Editing a minibinder against a copper resistance protein

The target is a copper resistance protein from Hyphomicrobiales.

Target sequence: MGPPSSSSAPLPPPVSSAPRTQPSGHDHAARFAAGRPGDPKKPARQIDIEMREPDGKMVFTPDRIEVRRNEQVRFRIQNHGELDHEFMLVSAAESAAHQRMMEQHPDMAHDEPNGRTLAPGKTAELLWMFDKSGTYEFTCLIPGHREAGMTGSVTVKK

Starting binder: QSPEEKLMERFKSNPNYSDAVEFYKKHGGTRRGQYEIFRMLAEMGFSVQEAVQLMILLKREYKRQ

Modelled complex:
Amino acid sequence: MGPPSSSSAPLPPPVSSAPRTQPSGHDHAARFAAGRPGDPKKPARQIDIEMREPDGKMVFTPDRIEVRRNEQVRFRIQNHGELDHEFMLVSAAESAAHQRMMEQHPDMAHDEPNGRTLAPGKTAELLWMFDKSGTYEFTCLIPGHREAGMTGSVTVKK
Amino acid sequence: QSPEEKLMERFKSNPNYSDAVEFYKKHGGTRRGQYEIFRMLAEMGFSVQEAVQLMILLKREYKRQ
């Protein structure tokens, strides 16, 4: 008769960790106004975005972008400034909510699926699917930075 | 005298200058420290654009070459 489960097993071997972003909640909680994370198996248009700080201002270059609905874009974002900056794809409502969160919890480091935070000299990529027509923003939500000019627009044409 | 030099002189004339610089030296490399410095500069009466420029000038002054 088979013995009971008496076994000495070594620790499992190390496995490669597969970092995955936590999936969004249920469908009723709209995940993002500006669209959704892209599929890396599909083609994407690359758009290069520079972050700069000319003369006490903060700017994205370019600061106006047009895309088509259902277009996938790979943003390649470079911080050429001397301060940290964010690139966050948001509606105006999402921008206000995120800004309040940053003011209340300034120690929270996070990379959300719809954005990237870049230290000086860094480059980041964001793959995004624009599945809803409309006008959205990409903005830095570090306090003071949007007001200094760190905002741009995305028009998603039908 | 450049607008940056005038701004820095106005900063140095503020009664809270030394406290702001000491806080910047200790905490300015962290996200939390950057938020706090920006708030300190606003409380000292600097506009958003002035505070941004001061943050850049402080980083230049206290960064190793």

Every structure and outcome here is computed by a model, and none is measured in an assay.

Round 1. Do R32→S and F38→W, both in the binder's third helix, make a better, worse or equivalent binder? Prediction: a better one, which becomes the parent, the design to beat. R32 only grazed target P106 and D107, whereas serine rests against P106 and hydrogen-bonds to D107. The larger tryptophan keeps phenylalanine's contact with target G144 and also reaches H145. Either edit could be responsible, and the binder shifts on the target as well.

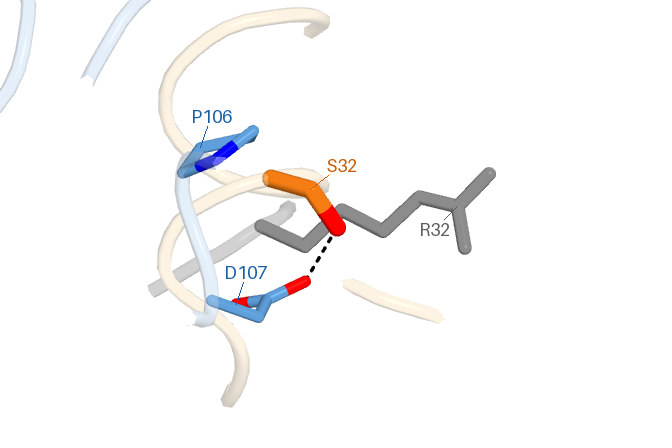
R32→S near target P106 and D107, with the old side chain gray, the new one orange and target residues blue. In every panel, a dashed line is a polar contact in that particular model; the description keeps to bonds found in a majority of the models.

Round 2. True or false: R31→Y, in the third helix, weakens binding. Prediction: false; binding barely shifts, and the parent stays. Tyrosine gives up the salt bridge to target E86 and a contact with P143, but keeps M102, P106, I142 and the backbone hydrogen bond to D107, and adds H110. The salt bridge appears dispensable.

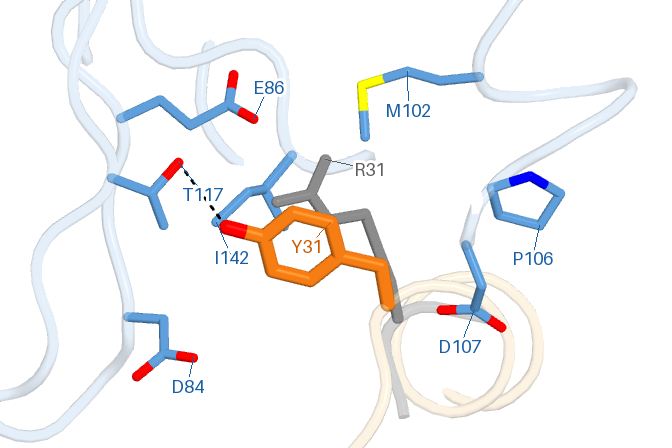
R31→Y among target residues including E86, M102, P106 and I142.

Round 3. Does V52→L, in the fourth helix, strengthen or weaken binding? Prediction: it weakens it greatly, and is discarded. Valine sits against target G56 and M58. Leucine keeps only M58, and binder Q53 loses G56 too. The longer side chain probably holds the helix away from this target loop.

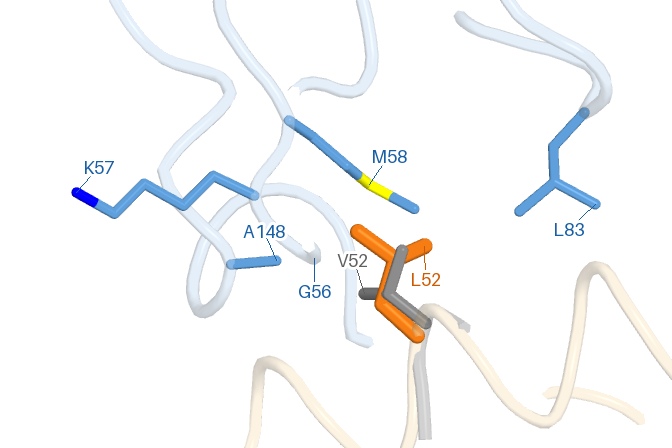
V52→L beside target G56, K57 and M58.

Round 4. Is Q49→E, in the fourth helix, an upgrade or a downgrade? Prediction: a sideways move, so the parent stays. Glutamate keeps the contact with target G56 and adds a salt bridge to K57. Water competes for surface charges, which may be why the pair earns nothing.

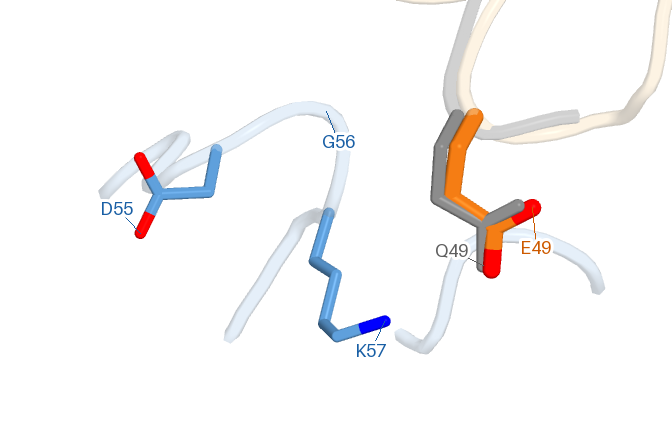
Q49→E near target D55, G56 and K57.

Round 5. Do Q53→T and R60→Y, both in the fourth helix, sacrifice binding strength? Prediction: no, strength is preserved, though neither edit is kept. Threonine hardly reaches target G56, where glutamine rested. Tyrosine replaces the salt bridge to target E82 with a hydrogen bond and close contact, perhaps a fair exchange, and the binder repositions.

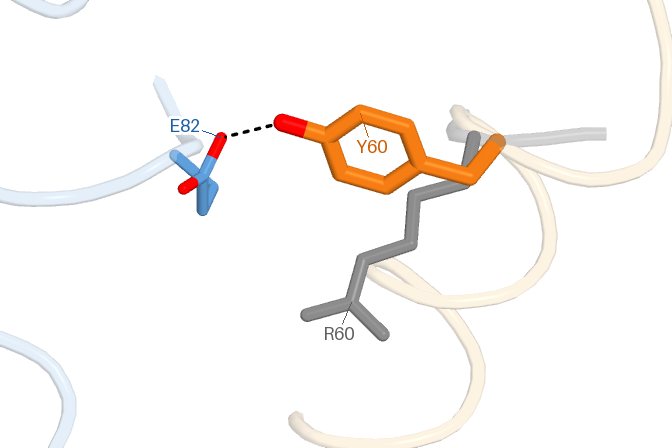
R60→Y beside target E82, with the old binder overlaid on the new pose.

Round 6. What is the net effect of Q53→S on binding? Prediction: essentially none, and the parent stays. The short serine all but lets go of target G56, suggesting that glutamine's contact there contributes little.

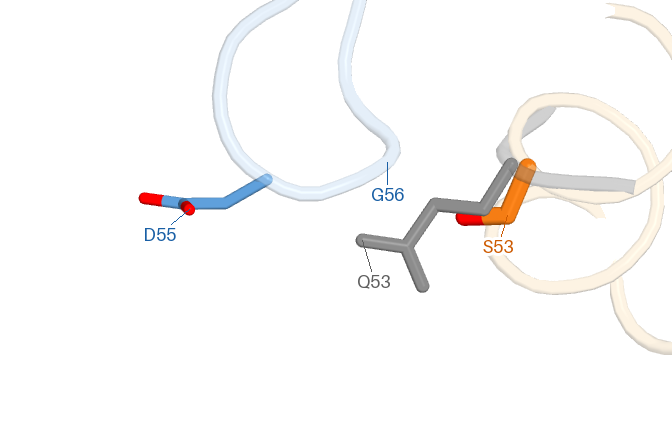
Q53→S near target D55 and G56.

Round 7. How does a binder with F23→Y in the second helix and Y35→A in the third compare: better, worse or equivalent? Prediction: better, and it becomes the parent. Position 23 has no lasting target contact before or after, and alanine touches target P143 as tyrosine did. The contacts do not explain the gain or assign it to either edit.

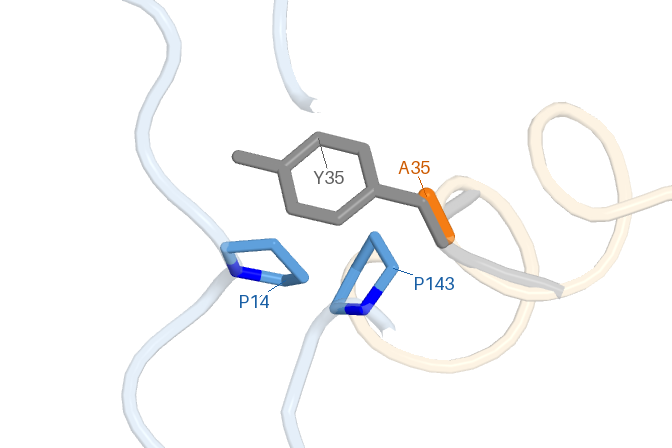
Y35→A near target P14 and P143, with the old binder overlaid on the new pose.

Round 8. True or false: Q49→E with A51→G, both in the fourth helix, weakens binding. Prediction: false; little changes, and both are dropped. Glutamate still touches target G56, this time without bridging to K57, and position 51 stays off the target. Binder W38 gains a hydrogen bond to the backbone of target P143, with no evident net benefit.

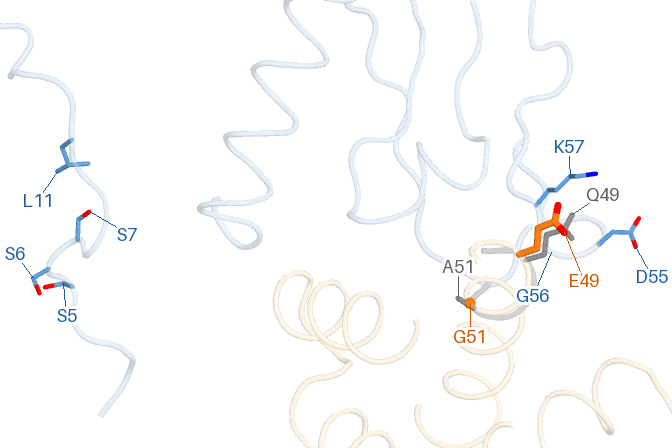
Q49→E and A51→G, with target residues including L11, G56 and K57.

Round 9. Will V48→Y, in the fourth helix, strengthen or weaken binding? Prediction: it weakens it sharply, so valine stays. Valine touches target A148, while tyrosine also reaches L11, P12 and E147, and binder Q49 picks up target K57. More contact need not mean a better fit: the ring may be too bulky here.

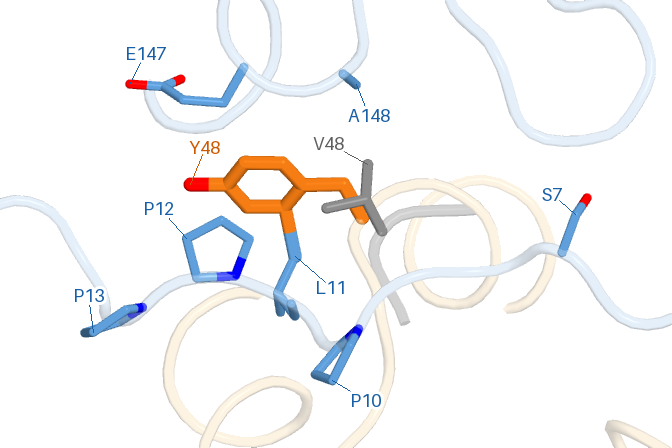
V48→Y among target L11, P12, E147 and A148.

Round 10. Is V48→A an upgrade or a downgrade? Prediction: a downgrade, though milder than tyrosine, and it is discarded. Alanine touches target E147 and A148, and binder W38 gains target P143, yet alanine has less nonpolar surface to bury. With larger and smaller both losing, valine seems well sized for the space.

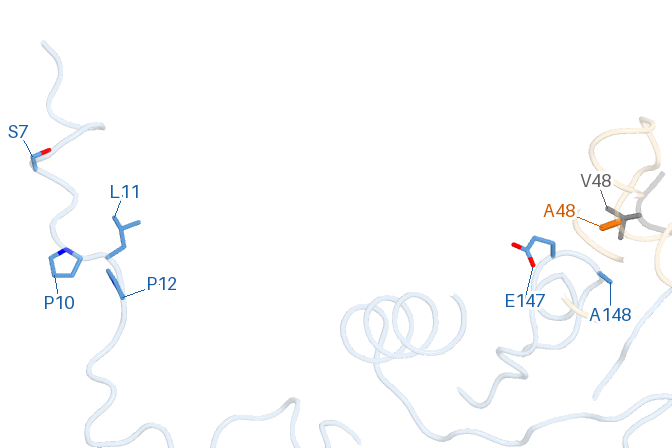
V48→A near target E147 and A148.

Round 11. Does A51→V, in the fourth helix, sacrifice binding strength? Prediction: no, strength improves, and this is the new parent. Neither residue has a lasting contact with the target, so the interface offers no explanation. Valine may fill space within the binder and steady the helix.

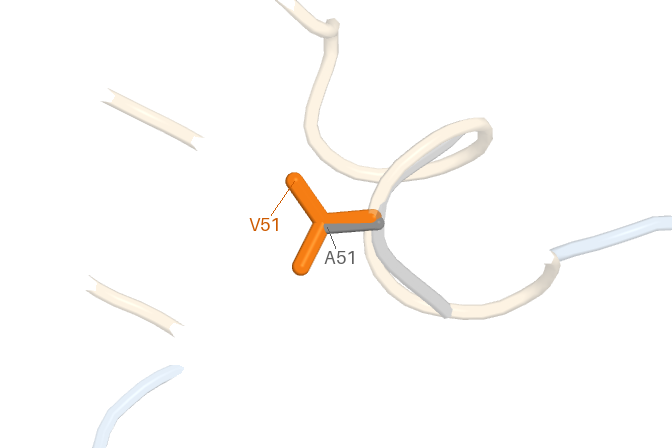
A51→V with the old binder overlaid on the new pose and no target residue near enough to draw.

Round 12. What is the net effect of V52→L with M55→T, both in the fourth helix? Prediction: a large loss of binding, so the parent stays. Leucine again loses target G56, now touching M58 and A148, while threonine keeps methionine's contact with target L83. Binder V48 gains target E147, and binder I56 loses target E82. Leucine is the likely cause, given its effect alone in round 3; threonine's share is unknown.

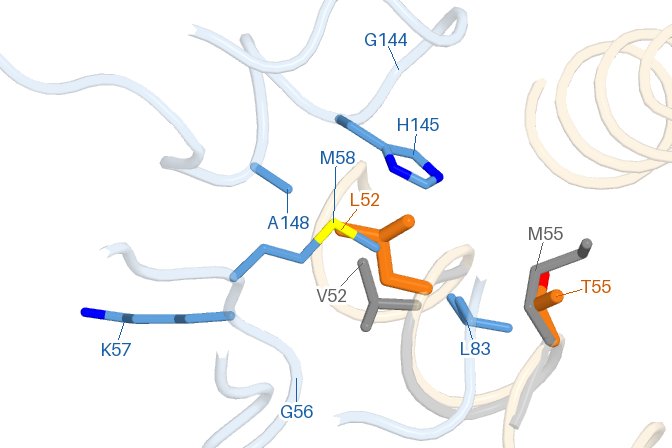
V52→L and M55→T among target G56, M58, L83 and A148.

Round 13. Does D19→E, in the second helix, give a better, worse or equivalent binder? Prediction: an equivalent one, and it is not kept. The edit lengthens the side chain and preserves its charge, at a position where neither residue engages the target.

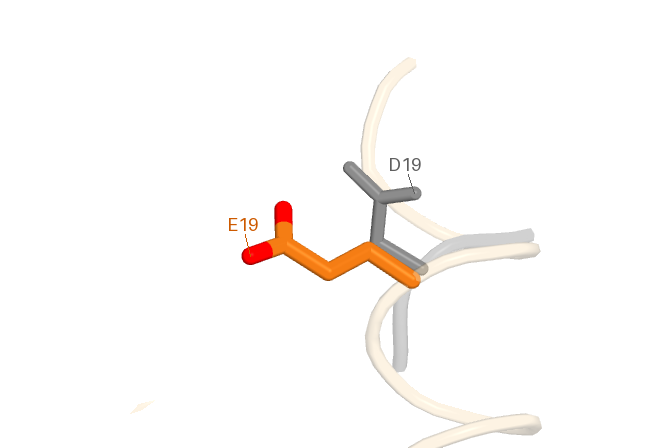
D19→E, with no target residue near enough to draw.

Round 14. True or false: H27→Y, in the second helix, weakens binding. Prediction: false; binding is much the same, and the parent stays. Neither ring settles against the target, so the swap probably has little to act on.

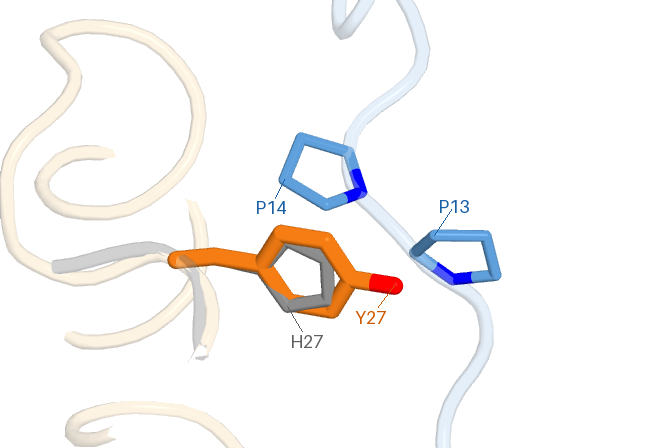
H27→Y with target P13 and P14, and the old binder overlaid on the new pose.

Round 15. Do R31→E and W38→F, both in the third helix, strengthen or weaken binding? Prediction: they weaken it greatly, and both are discarded. Glutamate puts a negative charge beside target E86, arginine's salt bridge partner, and loses P106 and D107, keeping only I142. Phenylalanine holds target G144 but gives up M58 and H145. Repulsion and reduced packing could both contribute.

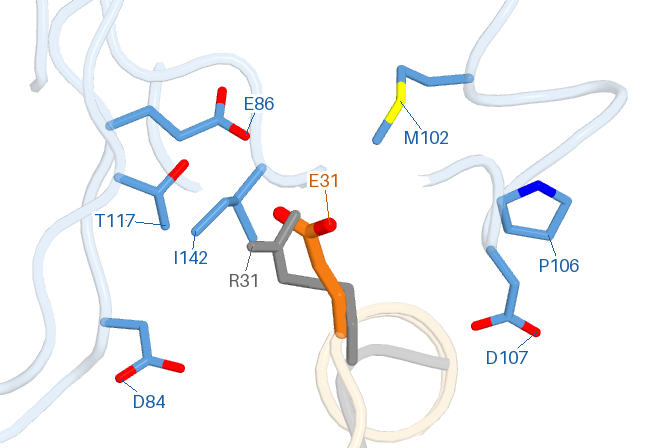
R31→E among target residues including E86, P106, D107 and I142.

Round 16. Is R31→Q an upgrade or a downgrade? Prediction: neither, and the parent stays. Glutamine has no salt bridge to target E86 and only brushes M102, P106, D107 and I142. Since two neutral replacements are tolerated, the loss in round 15 more likely reflects the negative charge, the smaller ring at 38, or both, than the absence of arginine.

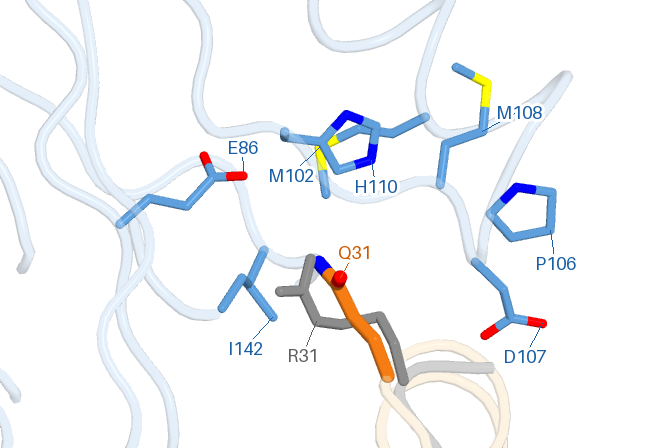
R31→Q among target E86, M102, P106, D107 and I142.

The best design is the parent from round 11, carrying F23→Y, R32→S, Y35→A, F38→W and A51→V. It is predicted to bind far better than the start, with a confidently modelled interface.

Final binder: QSPEEKLMERFKSNPNYSDAVEYYKKHGGTRSGQAEIWRMLAEMGFSVQEVVQLMILLKREYKRQ

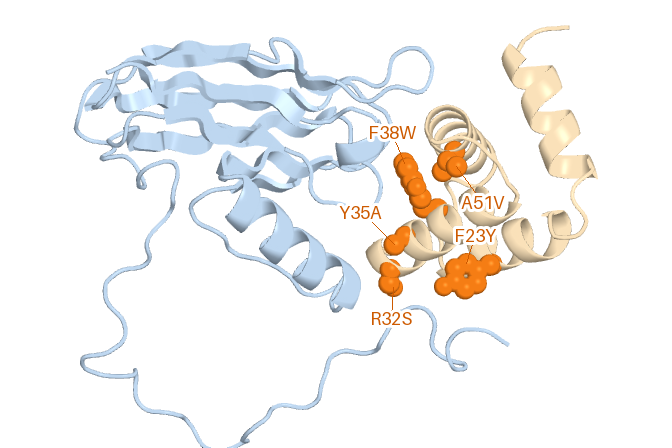
The final complex, with the target pale blue, the binder pale orange and side chains that differ from the start as orange spheres.

The predictions favor a binder that meets this target with its third and fourth helices. In the fourth, they favor compact nonpolar side chains: valine at 48 against target A148, and valine at 52 against target G56 and M58. Binder M55 and I56 cover target L83, while binder K59 and R60 make polar contacts with target E82, though none of these four was edited alone.

In the third helix, they favor a small hydrogen-bonding serine at 32 by target D107 together with a broad tryptophan at 38 over target M58, G144 and H145. Position 31 accepts arginine, tyrosine or glutamine, and binder positions 49 and 53 are also forgiving. Valine at 51 and the pairing of Y23 with A35 are favored for reasons the contacts do not reveal.

The predictions argue against tyrosine or alanine at 48, leucine at 52, and a negative charge facing target E86 combined with a smaller ring at 38.